Q: The target is an acyl-CoA thioester hydrolase from Alphaproteobacteria, with this sequence: MSGLVTFVGVAHPWMCDVMGHMNVRHYAGMFDDASFQLLGHIAGKIPDDGFGWADVRSTTEYKQEVPAGDLLTIRSLVLKVGRSSITFRQMMVGSLDGELRAVNETTTVCFDKLARRSAELEPDMRVRAEKLLADYPAD

The starting nanobody, numbered sequentially along its chain, is: QVQLQESGGGLVQAGGSLRLSCVASGRTFSLDYAVWFRQAPGKERKFVAAIAGDVIDYAESVKGRFTISRDNAKNTVHLQMNSLKPEDTAVYYCHSYDDETDDAYWGKGTQVTVSS

A: All structures and binding effects here are model predictions, so experiments might show something different.

Q: What does D57N/Y97E/D102Y do to the nanobody?

A: Predicted affinity decreases sharply. In the template, the best design so far, D57 forms a salt bridge with target K131, while Y97 and D102 lie against target R83. The mutations remove two acids near basic partners and one aromatic ring, but the variant cannot be placed reliably, so the cause is uncertain.

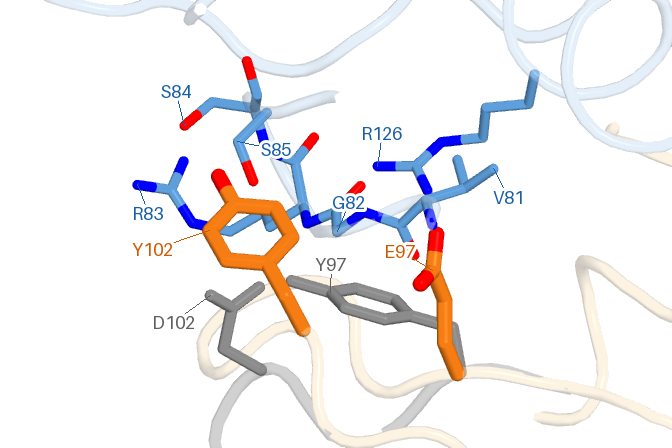
D102Y and Y97E are overlaid on the earlier pose near target R83 and R126, with old side chains gray, new ones orange and target residues blue. In every panel, a dashed line is a polar contact in that particular model; the text counts only contacts that most of the models share.

Q: And D57G/Y58L/Y97W?

A: This comes out far behind in the prediction, with no dependable pose. Glycine cannot replace D57's salt bridge or its contact with target V127, and tryptophan adds bulk by target R83. Y58 only grazes the target to begin with.

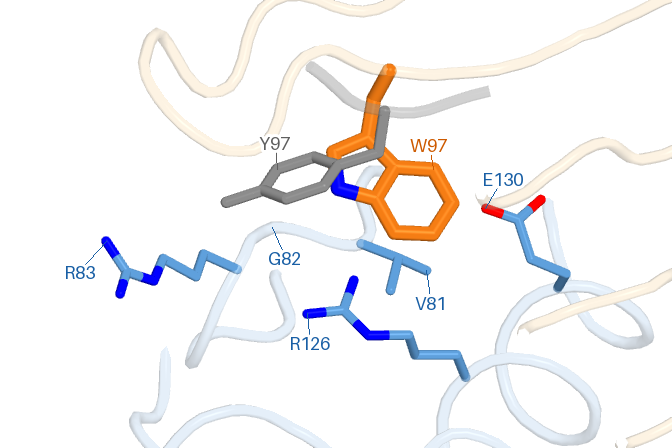
Y97W is shown with target R83, R126 and E130.

Q: How does Y33A/Y58F/Y97K fare?

A: It is predicted to bind much more weakly, and its position is unresolved. The template's Y33, in CDR1, rests against target R126 and hydrogen-bonds to E130, a bond alanine cannot make. Lysine at 97 may also be repelled by target R83.

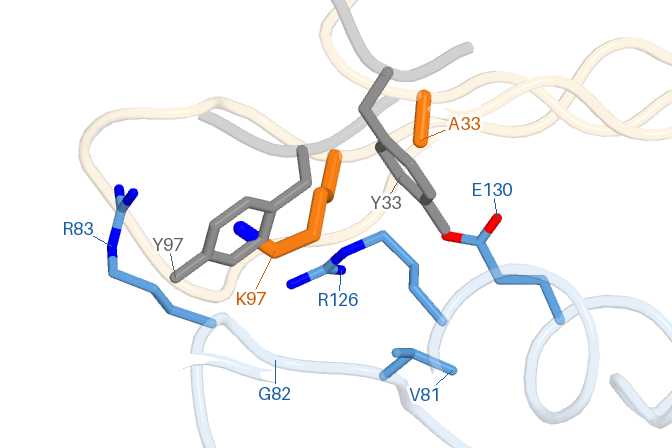
Y97K and Y33A appear with target R83, R126 and E130.

Q: What about V35I/A52T/D57R?

A: Predicted affinity decreases. V35 and A52 are small residues touching target E130 and P123, and both grow, while arginine puts a positive charge opposite target K131. Crowding or repulsion is plausible, though the pose is too uncertain to tell.

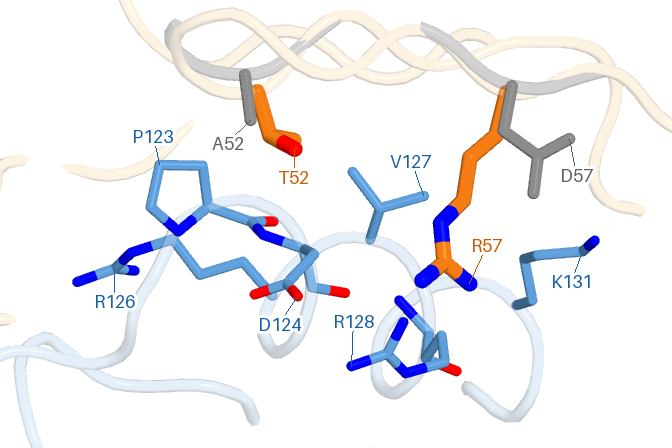
D57R and A52T are overlaid on the earlier pose near target P123, V127 and K131.

Q: What happens with A52K/D102N?

A: The variant falls well behind in the prediction and has no reliable placement. A long, charged lysine replaces the alanine against target P123. Asparagine keeps roughly D102's shape but lacks its negative charge beside target R83.

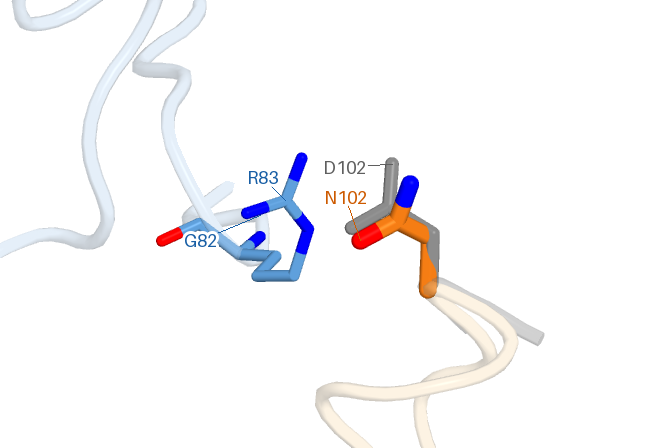
D102N is overlaid on the earlier pose beside target G82 and R83.

Q: And V35Y/A52W/Y97E?

A: Much weaker binding is predicted, again without a trustworthy pose. Large rings may not fit where V35 and A52 meet the target helix, and Y97 gives up its ring against target R83.

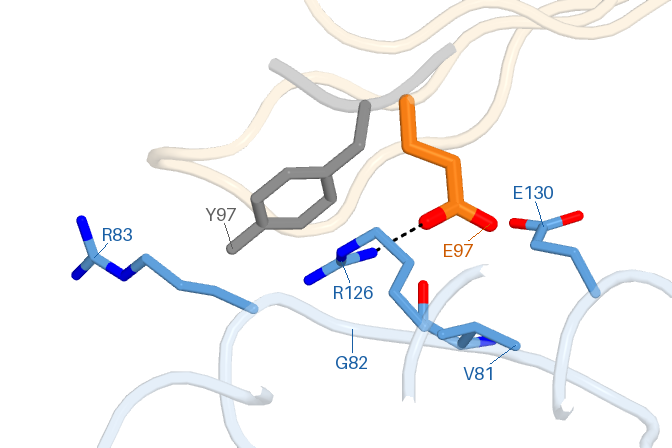
Y97E is shown among target G82, R83 and R126.

Q: What does Y97T/D99Y do?

A: Predicted affinity is essentially unchanged, so the template stays. In CDR3, T97 trades the contact with target R83 for a hydrogen bond to the V81 backbone. Y99 replaces an acid close to the like-charged target E120, leans on R83 and R126, and hydrogen-bonds to R126. The new tyrosine may make up for the old one.

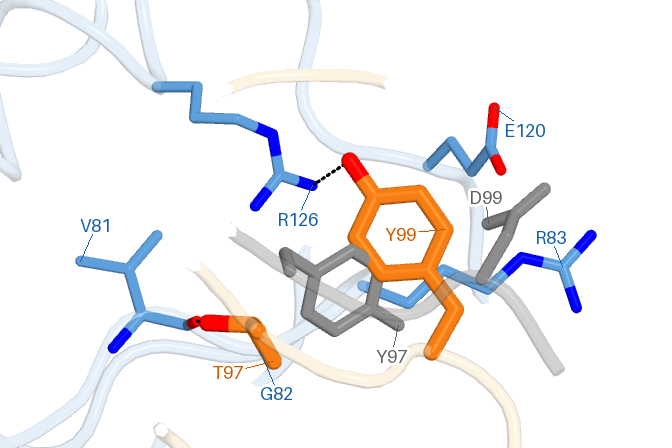
Y97T and D99Y are drawn with target V81, R83, E120 and R126.

Q: How about A52N/D99S?

A: This comes out ahead in the prediction and becomes the template. N52, in CDR2, keeps alanine's contact with target P123 and adds a hydrogen bond to its backbone. S99 removes the charge near target E120, and its backbone bonds to R83. Either mutation could outweigh what is lost elsewhere: the contacts of Y33 (its hydrogen bond) and V35 with target E130, and of F37 with L133.

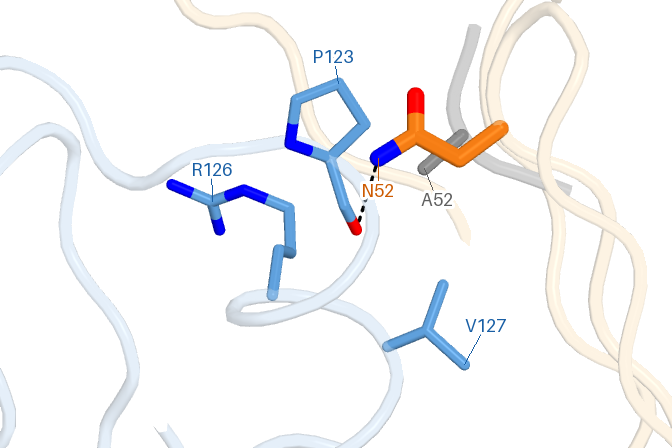
A52N is shown beside target P123, R126 and V127.

Q: What follows from L31K/T101V?

A: The nanobody is predicted to bind more weakly. Neither new residue steadily touches the target, and T101 only brushes target R83. The contacts lost in the previous step return, but Y97 loses a hydrogen bond that it makes to the R83 backbone in the template. Any effect is probably indirect.

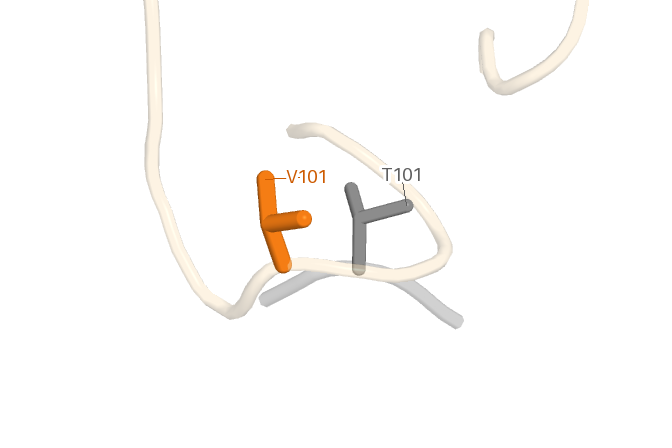
T101V is shown with the old binder overlaid on the new pose and no target residue close enough to draw.

Q: And S99N/D102K?

A: Predicted affinity drops steeply, and no pose is convincing. Both original residues hydrogen-bond to target R83. Lysine reverses the charge at 102 next to that arginine, which may cause repulsion.

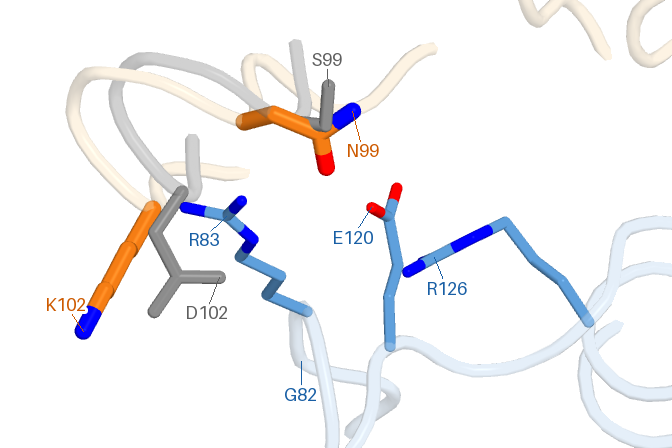
S99N and D102K appear with target R83, E120 and R126.

Q: What about Y33Q/Y97V/D102N?

A: It lands far behind in the prediction, with its placement unclear. The template's Y97 contacts target G82, R83 and R126 and bonds to the R83 backbone, a reach valine lacks. Y33's ring against target R126 and E130 goes too, along with D102's charge.

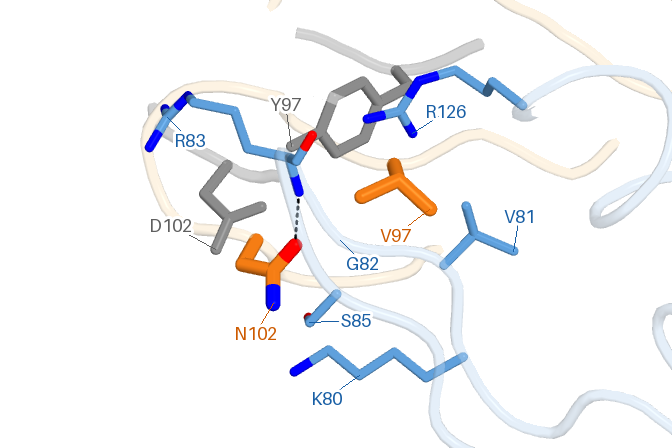
D102N and Y97V are drawn with target G82, R83 and R126.

Q: How does Y33S/T101V/D103E do?

A: Predicted affinity increases greatly, making this the new template. None of the new residues holds a steady target contact, so Y33's contacts with target R126 and E130 disappear. Elsewhere, V35 and F37 regain target E130 and L133, and framework E44 bonds to the backbone of target S2, while N52 and H95 each lose a hydrogen bond. Removing the ring may let the nanobody settle differently, but the contacts do not clearly explain so large a gain.

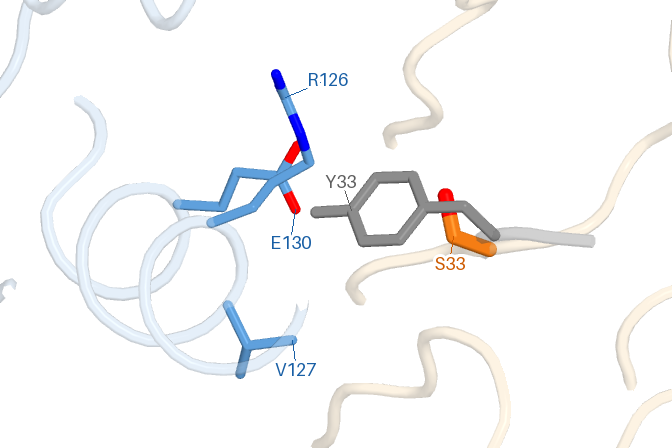
Y33S is shown with target R126, V127 and E130.

Q: And F29M/L31K/A34V?

A: Tighter binding is predicted, and all three are carried forward. These CDR1 positions make no lasting target contact before or after. However, S33 now touches target R126 and hydrogen-bonds to E130, and F37 reaches target K131, suggesting a shift in how the loop sits. L31K, like T101V, has now appeared in both a loss and a gain, so its own effect is unclear.

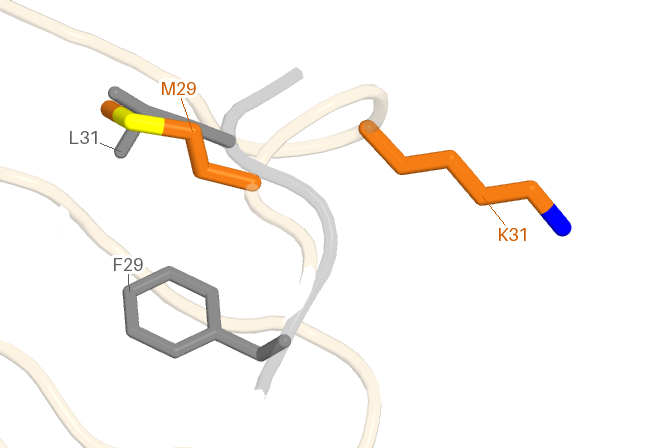
F29M and L31K are shown with the old binder overlaid on the new pose and no target residue close enough to draw.

Q: What does T28P/N52D/V101T change?

A: Predicted affinity decreases. The template's N52 again bonds to the backbone of target P123 and also touches V127, whereas D52 only touches P123. Aspartate lacks the amide that can donate to a backbone carbonyl, which may matter. Positions 28 and 101 have little or no target contact. D102 gains a salt bridge with target R83, and E44 loses a bond to M1.

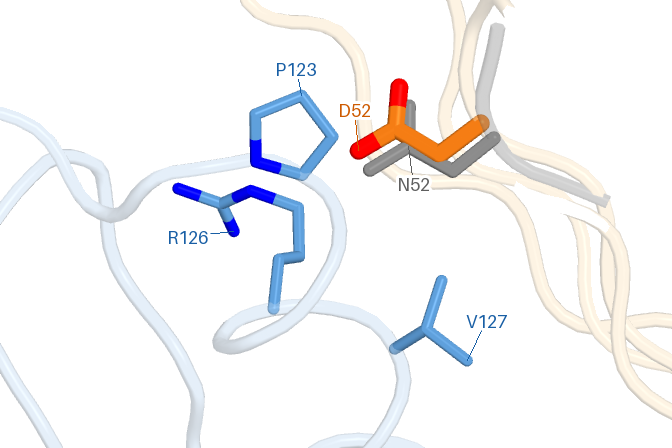
N52D appears beside target P123, R126 and V127.

Q: How about D57T/Y97F/E100R?

A: This is predicted to bind far more weakly. T57 loses the salt bridge with target K131. F97 still lies against target G82 and R126 but, lacking the hydroxyl, makes no bond to the R83 backbone. R100 loses glutamate's faint contact with R83, and framework F37, E44 and W106 also shed contacts. The two lost polar links are likely contributors.

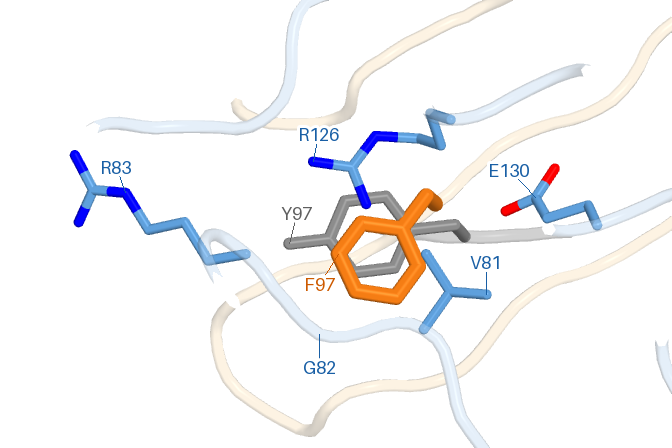
Y97F is drawn with target G82, R83 and R126.

Q: And Y97Q/S99Q?

A: The pair comes out far behind in the prediction. Q97 bonds to the backbone of target V81 but loses tyrosine's contacts with G82, R83 and R126. Q99 keeps the backbone bond to R83 and adds a hydrogen bond to R126, while D102 trades its side-chain contact with R83 for a salt bridge to target K80. The new polar links apparently cannot replace the ring.

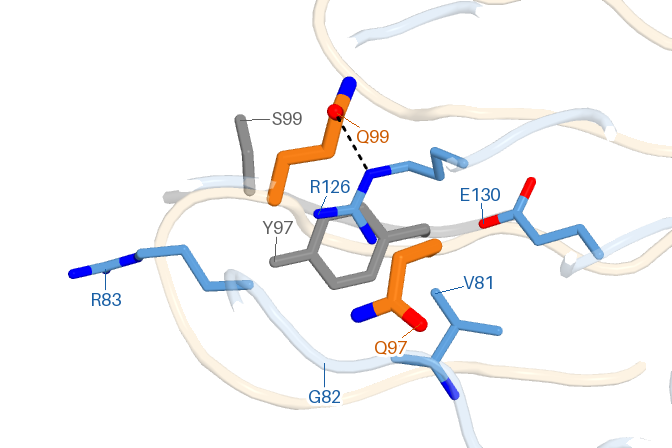
Y97Q and S99Q are shown with target V81, R83 and R126.

Q: What happens with S33D/V35I/Y97Q?

A: Predicted affinity falls heavily, and the pose is undetermined. Aspartate puts a negative charge where S33 bonds to target E130, isoleucine adds bulk against that same glutamate, and Y97's ring is removed. Any of these could contribute.

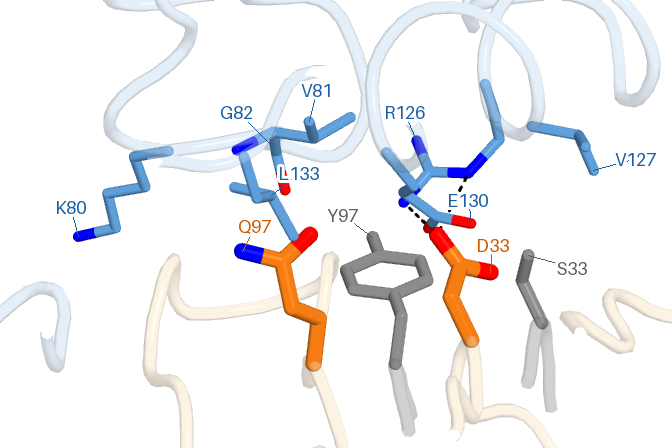
Y97Q and S33D appear with target G82, R126 and E130.

Q: Which design is best overall?

A: The one carrying F29M/L31K/Y33S/A34V/A52N/D99S/T101V/D103E. It is predicted to bind far more tightly than the start, with a confidently modelled interface, and its sequence is: QVQLQESGGGLVQAGGSLRLSCVASGRTMSKDSVVWFRQAPGKERKFVAAINGDVIDYAESVKGRFTISRDNAKNTVHLQMNSLKPEDTAVYYCHSYDSEVDEAYWGKGTQVTVSS

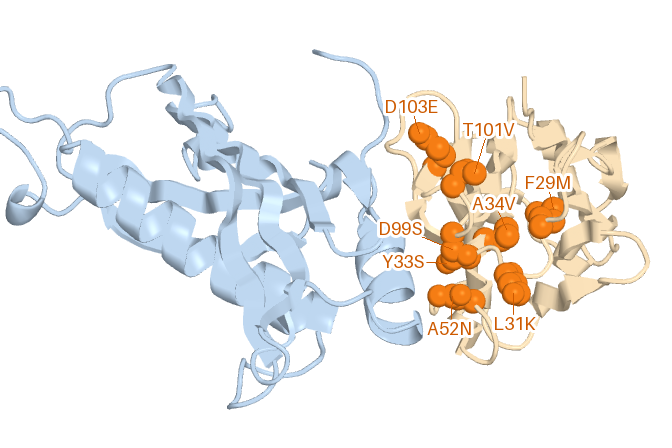
The final complex has the target in pale blue, the binder in pale orange and side chains that differ from the start as orange spheres.

Q: What does this target want from a binder?

A: Along the target helix from P123 to K131, the predictions favor compact side chains: serine at 33 bonding to E130, valine at 35, asparagine at 52 bonding to the P123 backbone, and A50 and V55 against V127. They also favor an aspartate at 57 to pair with target K131.

At the target's G82 and R83 loop, they favor tyrosine at 97 for both ring and hydroxyl, a small neutral serine at 99, and aspartate at 102. The framework completes the interface: F37, F47 and W106, helped by CDR3's H95, cover target K131 and L133, Q39 and R45 engage D135, and E44 meets M1 and S2.

The predictions disfavor extra bulk at 35, charged or very large residues at 52, and losing the acids at 57 and 102. Replacing Y97 breaks even only when a tyrosine arrives at 99. Because every step combines mutations, these preferences are inferences about individual positions.